User: What is the target, and where does the binder sit on it?

Model: It is a Nocardia protein containing a glyoxalase/fosfomycin resistance/dioxygenase domain. The binder, a nanobody, starts on a patch of loops and short helices rich in aromatic side chains.

User: Here is the target: MGHSVSYWRPSVIAWKGFVSPSRCLVVAQKGSSVMPTETYPRFMPLLYIESSEEALAFYTDVFDLEEIVERRFPYNQAPGGEHLRGLAYSKLQFKDGTAMSVAERQEWDRPGDTIHVGLNYDDPKEQKAAFDKLADGGTVVTALDKVVWDPNQIYGMVRDRYGVTWETNCYV

And the starting nanobody: QVQLQESGGGLVQPGGSLRLSCAASGDLSNYLYMGWYRQSPGKQRELVATILFFGLTFHVYSVKGRFTISRENAKNAWYLQMNSLKPEDTGVYYCHAKVADEEDSWGQGTQVTVSS

Co-folded model of the target and the binder:
Amino acid sequence: MGHSVSYWRPSVIAWKGFVSPSRCLVVAQKGSSVMPTETYPRFMPLLYIESSEEALAFYTDVFDLEEIVERRFPYNQAPGGEHLRGLAYSKLQFKDGTAMSVAERQEWDRPGDTIHVGLNYDDPKEQKAAFDKLADGGTVVTALDKVVWDPNQIYGMVRDRYGVTWETNCYV
Amino acid sequence: QVQLQESGGGLVQPGGSLRLSCAASGDLSNYLYMGWYRQSPGKQRELVATILFFGLTFHVYSVKGRFTISRENAKNAWYLQMNSLKPEDTGVYYCHAKVADEEDSWGQGTQVTVSS
């Protein structure tokens, strides 16, 4: 307690990632494919969740994502954060170069229902696999099905076990 | 390697303010955090404040509400705004940077003296 630190909710966007050609791009392989270079999308959801390390593992599995492991940063690895638990930052990157972060919820973070995260898929099998995993321990708000106003659209809405609401579309 | 140069130290009366600056040169594209440390007479160097690469800050309890660490991206510079200074804030202040997979970088230090 004596030399504990305090913090406030930051503006949190990673500015840079990879460096230099003599320090060549490190190509990581996962399975049979080459991992893409780290991206810095303009729009990147940051999810503040209680039990952030568990949540990171959950979303990595749900979305079959590539974690950018060099960006995983627990609070307790930062000078001044030794007494804090969970992730201060992480990065999960989709194949199209978009990304998301999972971090530990703090007392000033106020859960709410006005923001939902949209997920677009090209493959209805991938959409269903993710949707079903999100639903495990969660609540299906709208079952995954073809929509009335567009027969080529499969839509669903689910609130997962962490209280995050996902809306997903796939155009077939 | 990253090189750091502090400025802004000096002599100030209790209750006064100072703004320390840290200019960085070299490749900071993979920095993890920057910090300010201080070394008071007869004591070991101690953390004052940290700013992480994604903007989160920490301040030690003894300076909370009085000091603020910040970054100015356009100038590749970091600052420590020190308000309501007390004699116990006297010491040499060091800028520090950690870049992934590199040794820590330190500035030369700047003296802050708070006295009547």
């Amino acid at each position: 307690m004596g030399h504990s630190v305090s913090y406030w909710r930051p503006s949190v966007i990673a500015w840079k990632g990879f460096v230099s050609p003599s320090r060549c791009l490190v190509v990581a392989q996962k399975g049979s494919s080459v991992m893409p270079t780290e991206t810095y999308p303009r729009f990147m959801p940051l999810l503040y969740i209680e039990s952030s390390e568990e949540a990171l593992a959950f979303y990595t599995d749900v979305f079959d994502l590539e974690e950018i492991v060099e960006r995983r940063f627990p609070y307790n690895q930062a000078p001044g954060g030794e007494h804090l638990r969970g992730l201060a930052y992480s990065k999960l990157q989709f194949k199209d170069g978009t990304a998301m972060s999972v971090a530990e919820r703090q007392e000033w973070d106020r859960p709410g229902d006005t923001i939902h995260v949209g997920l677009n898929y090209d493959d209805p099998k991938e959409q269903k696999a993710a949707f079903d995993k999100l639903a495990d321990g969660g609540t299906v708000v709208t079952a995954l099905d073809k929509v009335v106003w567009d027969p080529n659209q499969i839509y669903g809405m689910v609130r997962d076990r962490y209280g995050v609401t996902w809306e997903t579309n796939c155009y077939v | 390697q990253v090189q750091l140069q502090e400025s802004g130290g000096g002599l100030v009366q209790p209750g006064g303010s100072l703004r320390l600056s840290c200019a960085a040169s070299g490749d900071l594209s993979n920095y993890l955090y920057m910090g300010w440390y201080r070394q008071s007479p007869g004591k070991q160097r101690e953390l004052v404040a940290t700013i992480l690469f994604f903007g989160l800050t920490f301040h030690v309890y003894s300076v909370k509400g009085r000091f603020t660490i910040s970054r100015e991206n356009a100038k590749n510079a970091w600052y420590l705004q020190m308000n309501s200074l007390k004699p116990e804030d006297t010491g040499v202040y060091y800028c520090h940077a950690k870049v992934a997979d590199e040794e820590d970088s330190w500035g030369q230090g700047t003296q802050v003296t708070v006295s009547s």

What touches what?

Model: All structures and outcomes here are computed, not measured. Numbering runs sequentially along each chain, with no antibody scheme.

In the binder's CDR1, Y31 rests on target W15, and Y33 on target F73 and P79. Framework L47 and CDR2's T50 also meet P79, with T50 hydrogen-bonding to its backbone. Further along CDR2, L52 touches target F73 and A78, F53 and F54 share Y89, L56 meets Y75, and F58 covers Y75, G80, G81 and L84.

User: The first round is N30R. What happens?

Model: The calculation has no real preference. In CDR1, asparagine and arginine alike only graze target R71, so the new charge finds no partner, though the pose shifts. The starting design remains the parent.

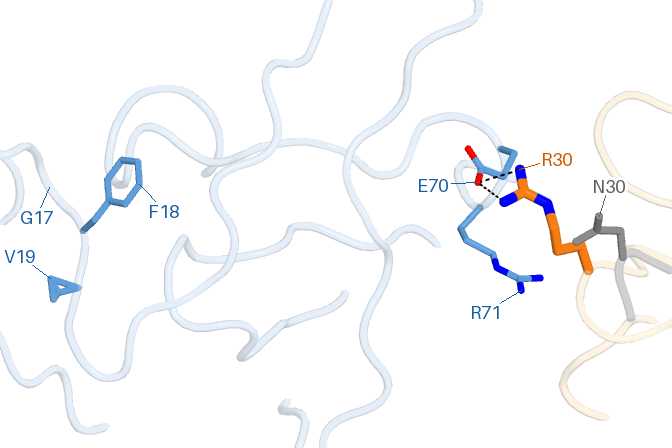
N30R near target E70 and R71, with the old side chain gray, the new one orange and target residues blue. The close-ups each come from a single predicted structure, whose polar contacts are dashed; a bond that most other predictions lack is treated as absent in the text.

User: What about S29R+Y31R?

Model: It comes out about level, and the parent stays. Binder position 29 has no lasting contact either way, while R31 gives up the tyrosine's packing on target W15 as the pose shifts. That contact appears dispensable.

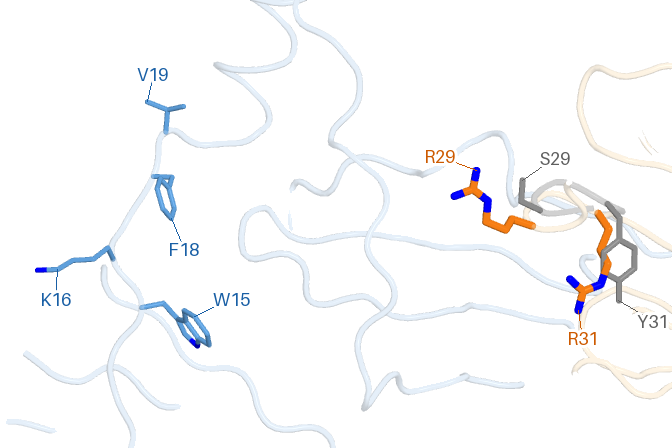
S29R+Y31R beside target W15, K16 and F18.

User: And N30L+F54H?

Model: This pair is favored by the calculation and becomes the parent. In CDR2, F54 lies against target A88 and Y89, whereas histidine, with its polar ring nitrogens, hydrogen-bonds to target Y75. L30 brushes target G17 instead of R71. In the shifted pose, binder F53 picks up A88, and L52 trades A78 for Y75. The hydrogen bond is a plausible cause, but neither substitution is tested alone.

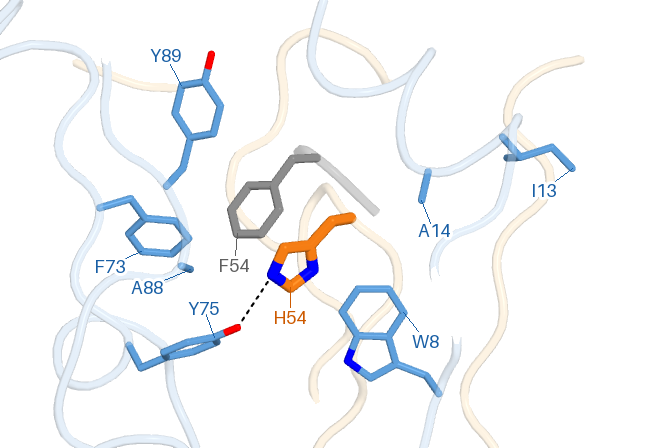
F54H among target Y75, A88 and Y89.

User: How does L32N+H54F+F58I do?

Model: It is strongly disfavored and dropped. No reliable pose emerges, so only the parent's contacts can be read: binder L32 on target F73, H54 bonded to Y75, and F58 across G80, G81 and L84. Phenylalanine cannot make that bond, and isoleucine lacks a flat face to lay on glycines, but the blame cannot be divided.

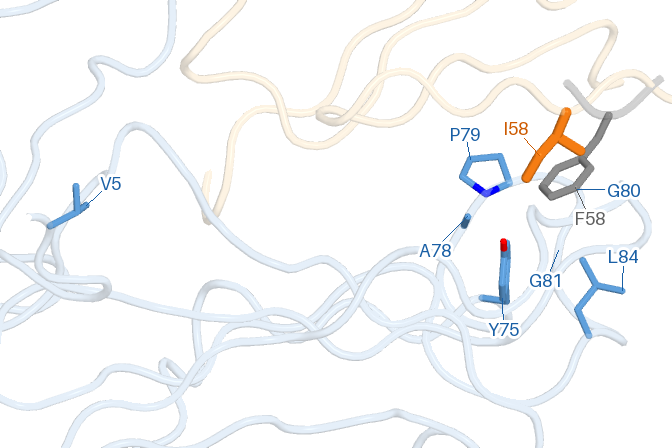
F58I near target G80, G81 and L84.

User: What does L56F do?

Model: The calculation is indifferent, so the parent keeps leucine. In CDR2, L56 packs against target W8 and Y75. Phenylalanine holds Y75 and exchanges W8 for Q106 and W108, suggesting room for either hydrophobic side chain.

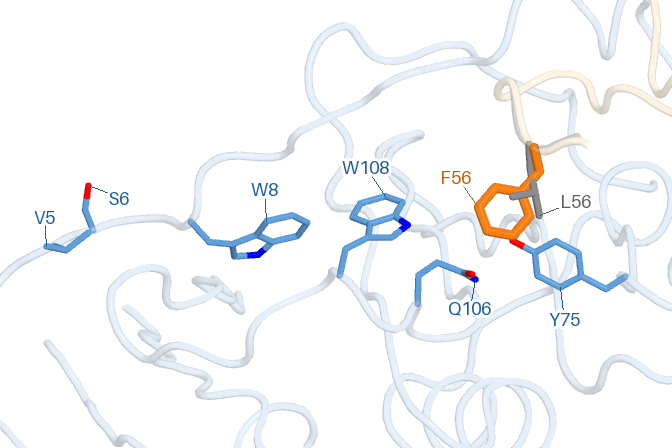
L56F with target W8, Y75, Q106 and W108.

User: And Y33I?

Model: The calculation disfavors it heavily, and it is discarded. Binder Y33 spans target F73, A78 and P79, while the isoleucine variant cannot be placed with confidence. Aromatic rings stack well on proline and phenylalanine, and a shorter, branched side chain probably cannot bridge them.

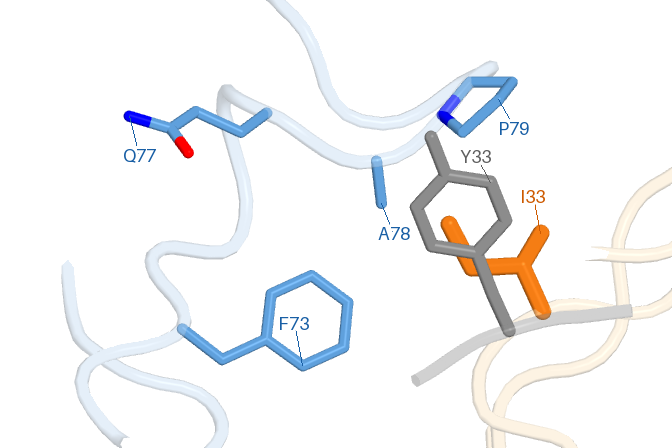
Y33I beside target F73, A78 and P79.

User: What about F53I?

Model: It is sharply disfavored, leaving the parent unchanged. Binder F53 nestles among target F18, F73, A88 and Y89, and with isoleucine there is no dependable pose. This largely aromatic cluster seems to need more than hydrophobicity alone.

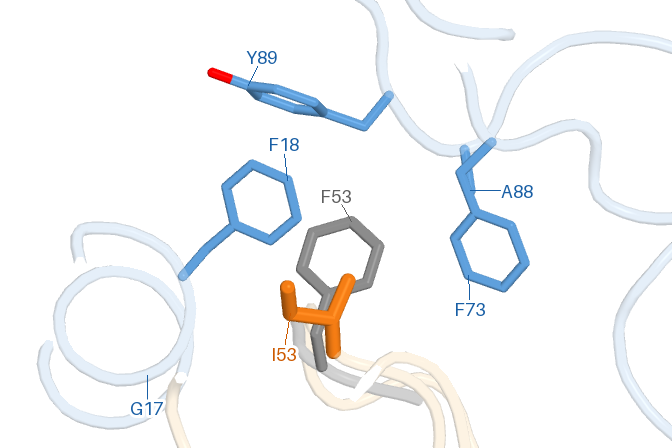
F53I, overlaid on the parent's pose, among target F18, F73, A88 and Y89.

User: How does L28F+F53L fare?

Model: The pair is plainly disfavored and is not kept. CDR1 position 28 has no stable contact before or after. The nanobody adopts a different pose, in which L53 leaves the aromatic cluster and only skims target Y75. Given the previous round, the lost ring is the likelier cause.

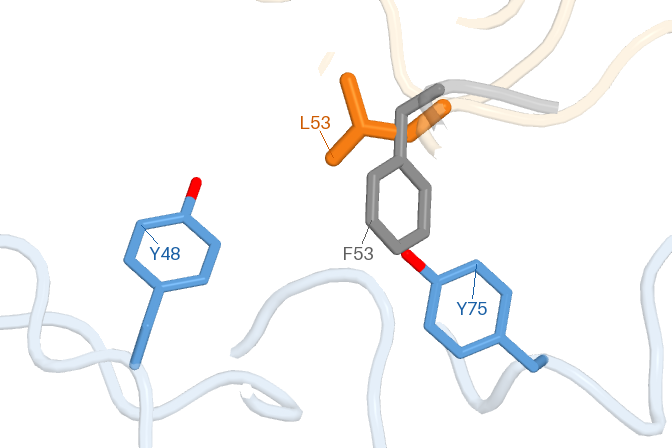
F53L near target Y48 and Y75, with the parent overlaid on the variant's pose.

User: And L28A+S29N+L32I?

Model: Disfavored by a wide margin, this set is dropped too. In the parent's CDR1, L28 has no regular partner, S29 grazes target K16, G17 and F18, and L32 leans on F73. The variant has no trustworthy pose. Branching near the backbone at 32 might disturb the loop, but nothing isolates that.

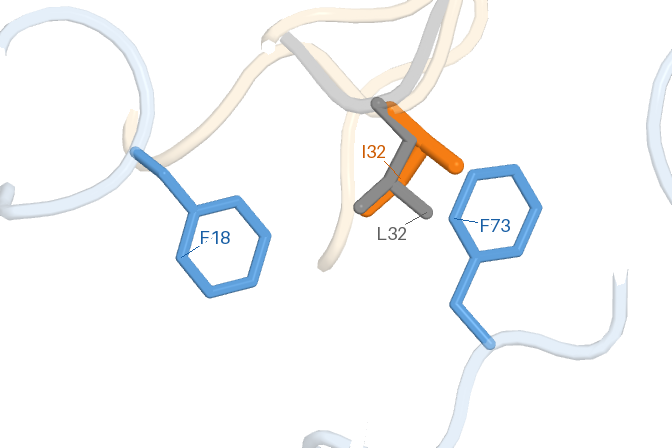
L32I, overlaid on the parent's pose, near target F18 and F73.

User: What comes of H54Q+F58Y?

Model: The calculation strongly disfavors it, and the parent stands. With no convincing pose, the explanation is conjecture. Glutamine may have the wrong reach to replace histidine's bond to target Y75, or tyrosine's hydroxyl may fit poorly where binder F58 meets target G80, G81 and L84.

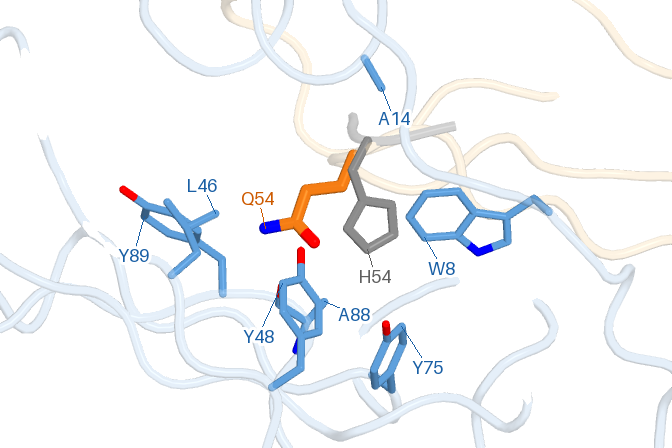
H54Q, overlaid on the parent's pose, near target Y75, A88 and Y89.

User: What about L32Q+H54N+D101Y?

Model: These are favored, and all three enter the parent. Binder Q32 packs on target F73 as leucine does, and N54 preserves the hydrogen bond to Y75. In CDR3, D101 has no steady partner, but Y101 hydrogen-bonds to target E38 and packs against E38 and E70. The pose shifts, and binder L52 regains A78. A neutral hydrogen-bond donor should suit those glutamates better than aspartate, though the gain belongs to the set.

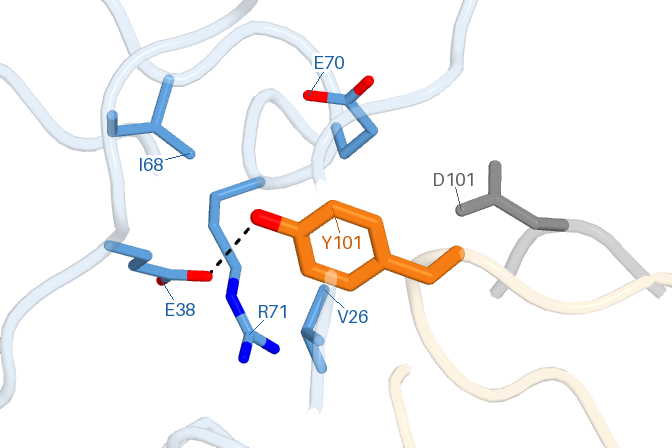
D101Y with target E38, E70 and R71.

User: And Q32L+N54F+L56G?

Model: The calculation disfavors this markedly, so it is set aside. The pose is different. Binder L32 still meets target F73, but F54 returns to A88 and Y89 without the Y75 bond. G56, lacking a side chain, loses Y75 too and only brushes W8 and R9. Releasing Y75 at both positions may be the cost.

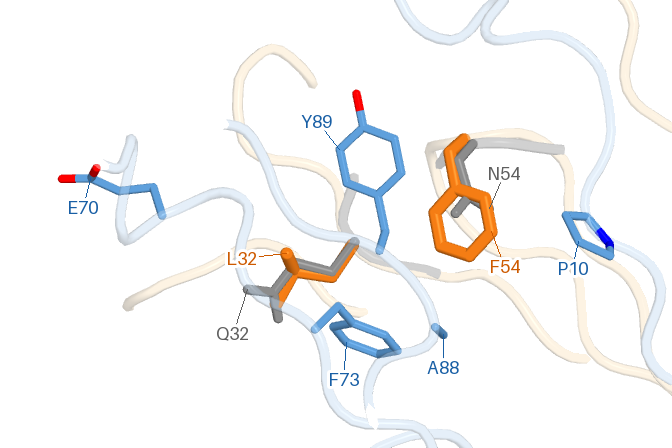
N54F+Q32L near target F73, A88 and Y89, with the parent overlaid on the variant's pose.

User: How about L56G+F58L+Y101G?

Model: Again the result is strongly disfavored, and the parent holds. Binder G56 gives up target Y75 for glancing contacts, L58 keeps G80 and G81 but swaps L84 for W8, and G101 loses E38 and E70. As the pose shifts, binder T50 stops packing on P79, and L52 on A78. Stripping so much side-chain surface probably adds up.

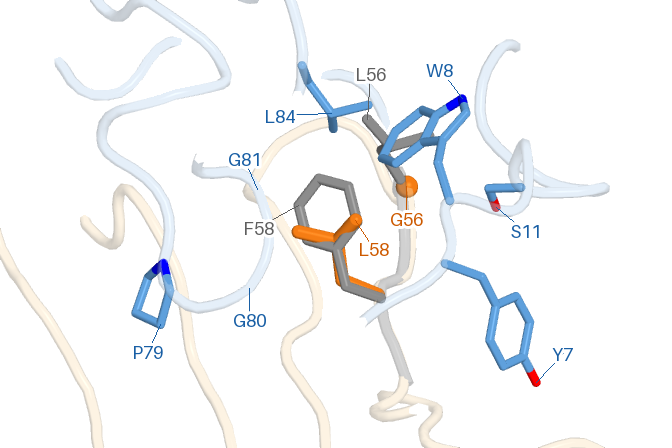
F58L+L56G near target W8, G80, G81 and L84, with the parent overlaid on the variant's pose.

User: What does L30P+F53S do?

Model: It is heavily disfavored and goes no further. No credible pose is found. Binder L30 has no persistent contact, though proline could constrain CDR1. Small, polar serine can hardly replace F53 against target F73, A88 and Y89, which fits the other substitutions at 53.

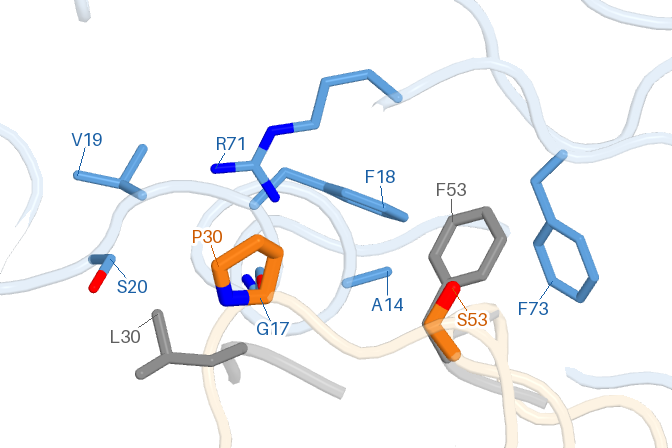
L30P+F53S, overlaid on the parent's pose, near target G17, F18 and F73.

User: And Y31F?

Model: The calculation favors it, making it the new parent. Only a hydroxyl is removed from CDR1, and the pose shifts. Neither ring touches the target consistently, so the contacts do not explain the gain.

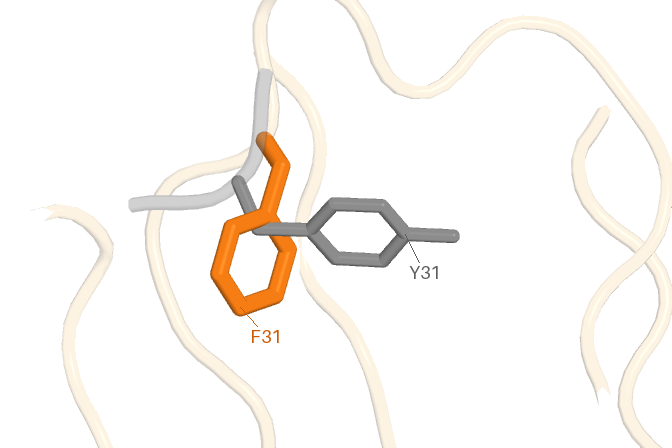
Y31F, with no target residue close enough to draw.

User: What about D104E?

Model: It is neither favored nor disfavored, and is not adopted. Both acidic side chains at this CDR3 position lack a steady target contact. The pose shifts and binder Y101 loses its packing on target R71, at no apparent cost.

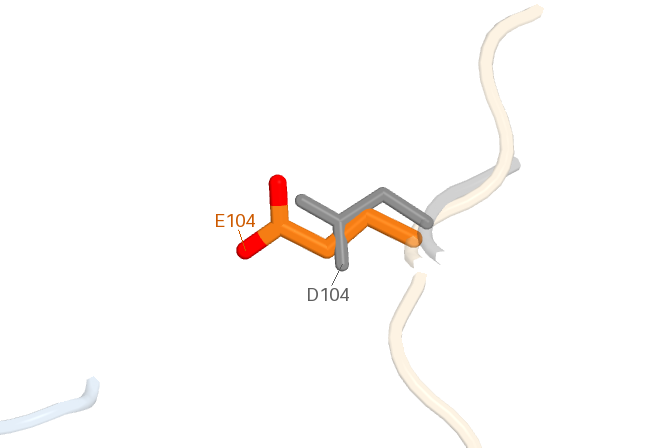
D104E, with no target residue close enough to draw.

User: Which design comes out best overall?

Model: The one carrying N30L+Y31F+L32Q+F54N+D101Y. It is strongly favored over the start, with a confidently predicted interface.

Its sequence is: QVQLQESGGGLVQPGGSLRLSCAASGDLSLFQYMGWYRQSPGKQRELVATILFNGLTFHVYSVKGRFTISRENAKNAWYLQMNSLKPEDTGVYYCHAKVAYEEDSWGQGTQVTVSS

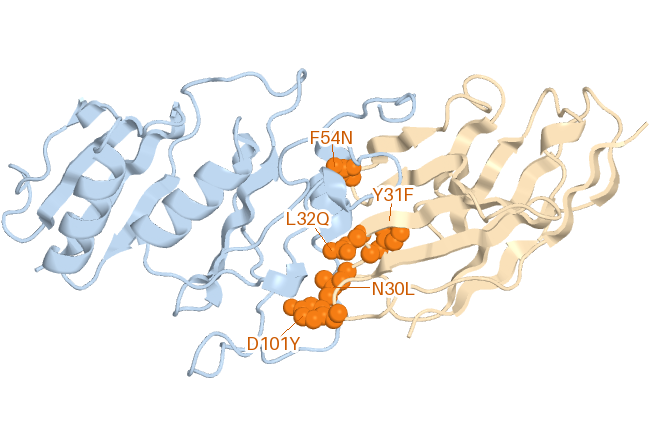
The final complex, target pale blue and binder pale orange, with side chains that differ from the start as orange spheres.

User: So what does this target want from a binder?

Model: The predictions favor aromatic rings at binder 33, over target F73, A78 and P79, and at 53, against F73, A88 and Y89. Around them, L47 and T50 hold target P79, L52 packs on F73, Y75 and A78, and leucine or glutamine at 32 meets F73.

Favored designs also have asparagine or histidine at binder 54 bonding to target Y75, leucine at 56 (phenylalanine does about as well), phenylalanine at 58 over G80, G81 and L84, and tyrosine at 101 reaching E38. Much of that evidence comes from combined substitutions. Phenylalanine is preferred to tyrosine at 31, for unclear reasons.

The predictions argue against losing the ring at 33 or 53 and, less directly, against glycine at 56 or replacing F58. Adding arginines at 29 to 31 brings no predicted benefit.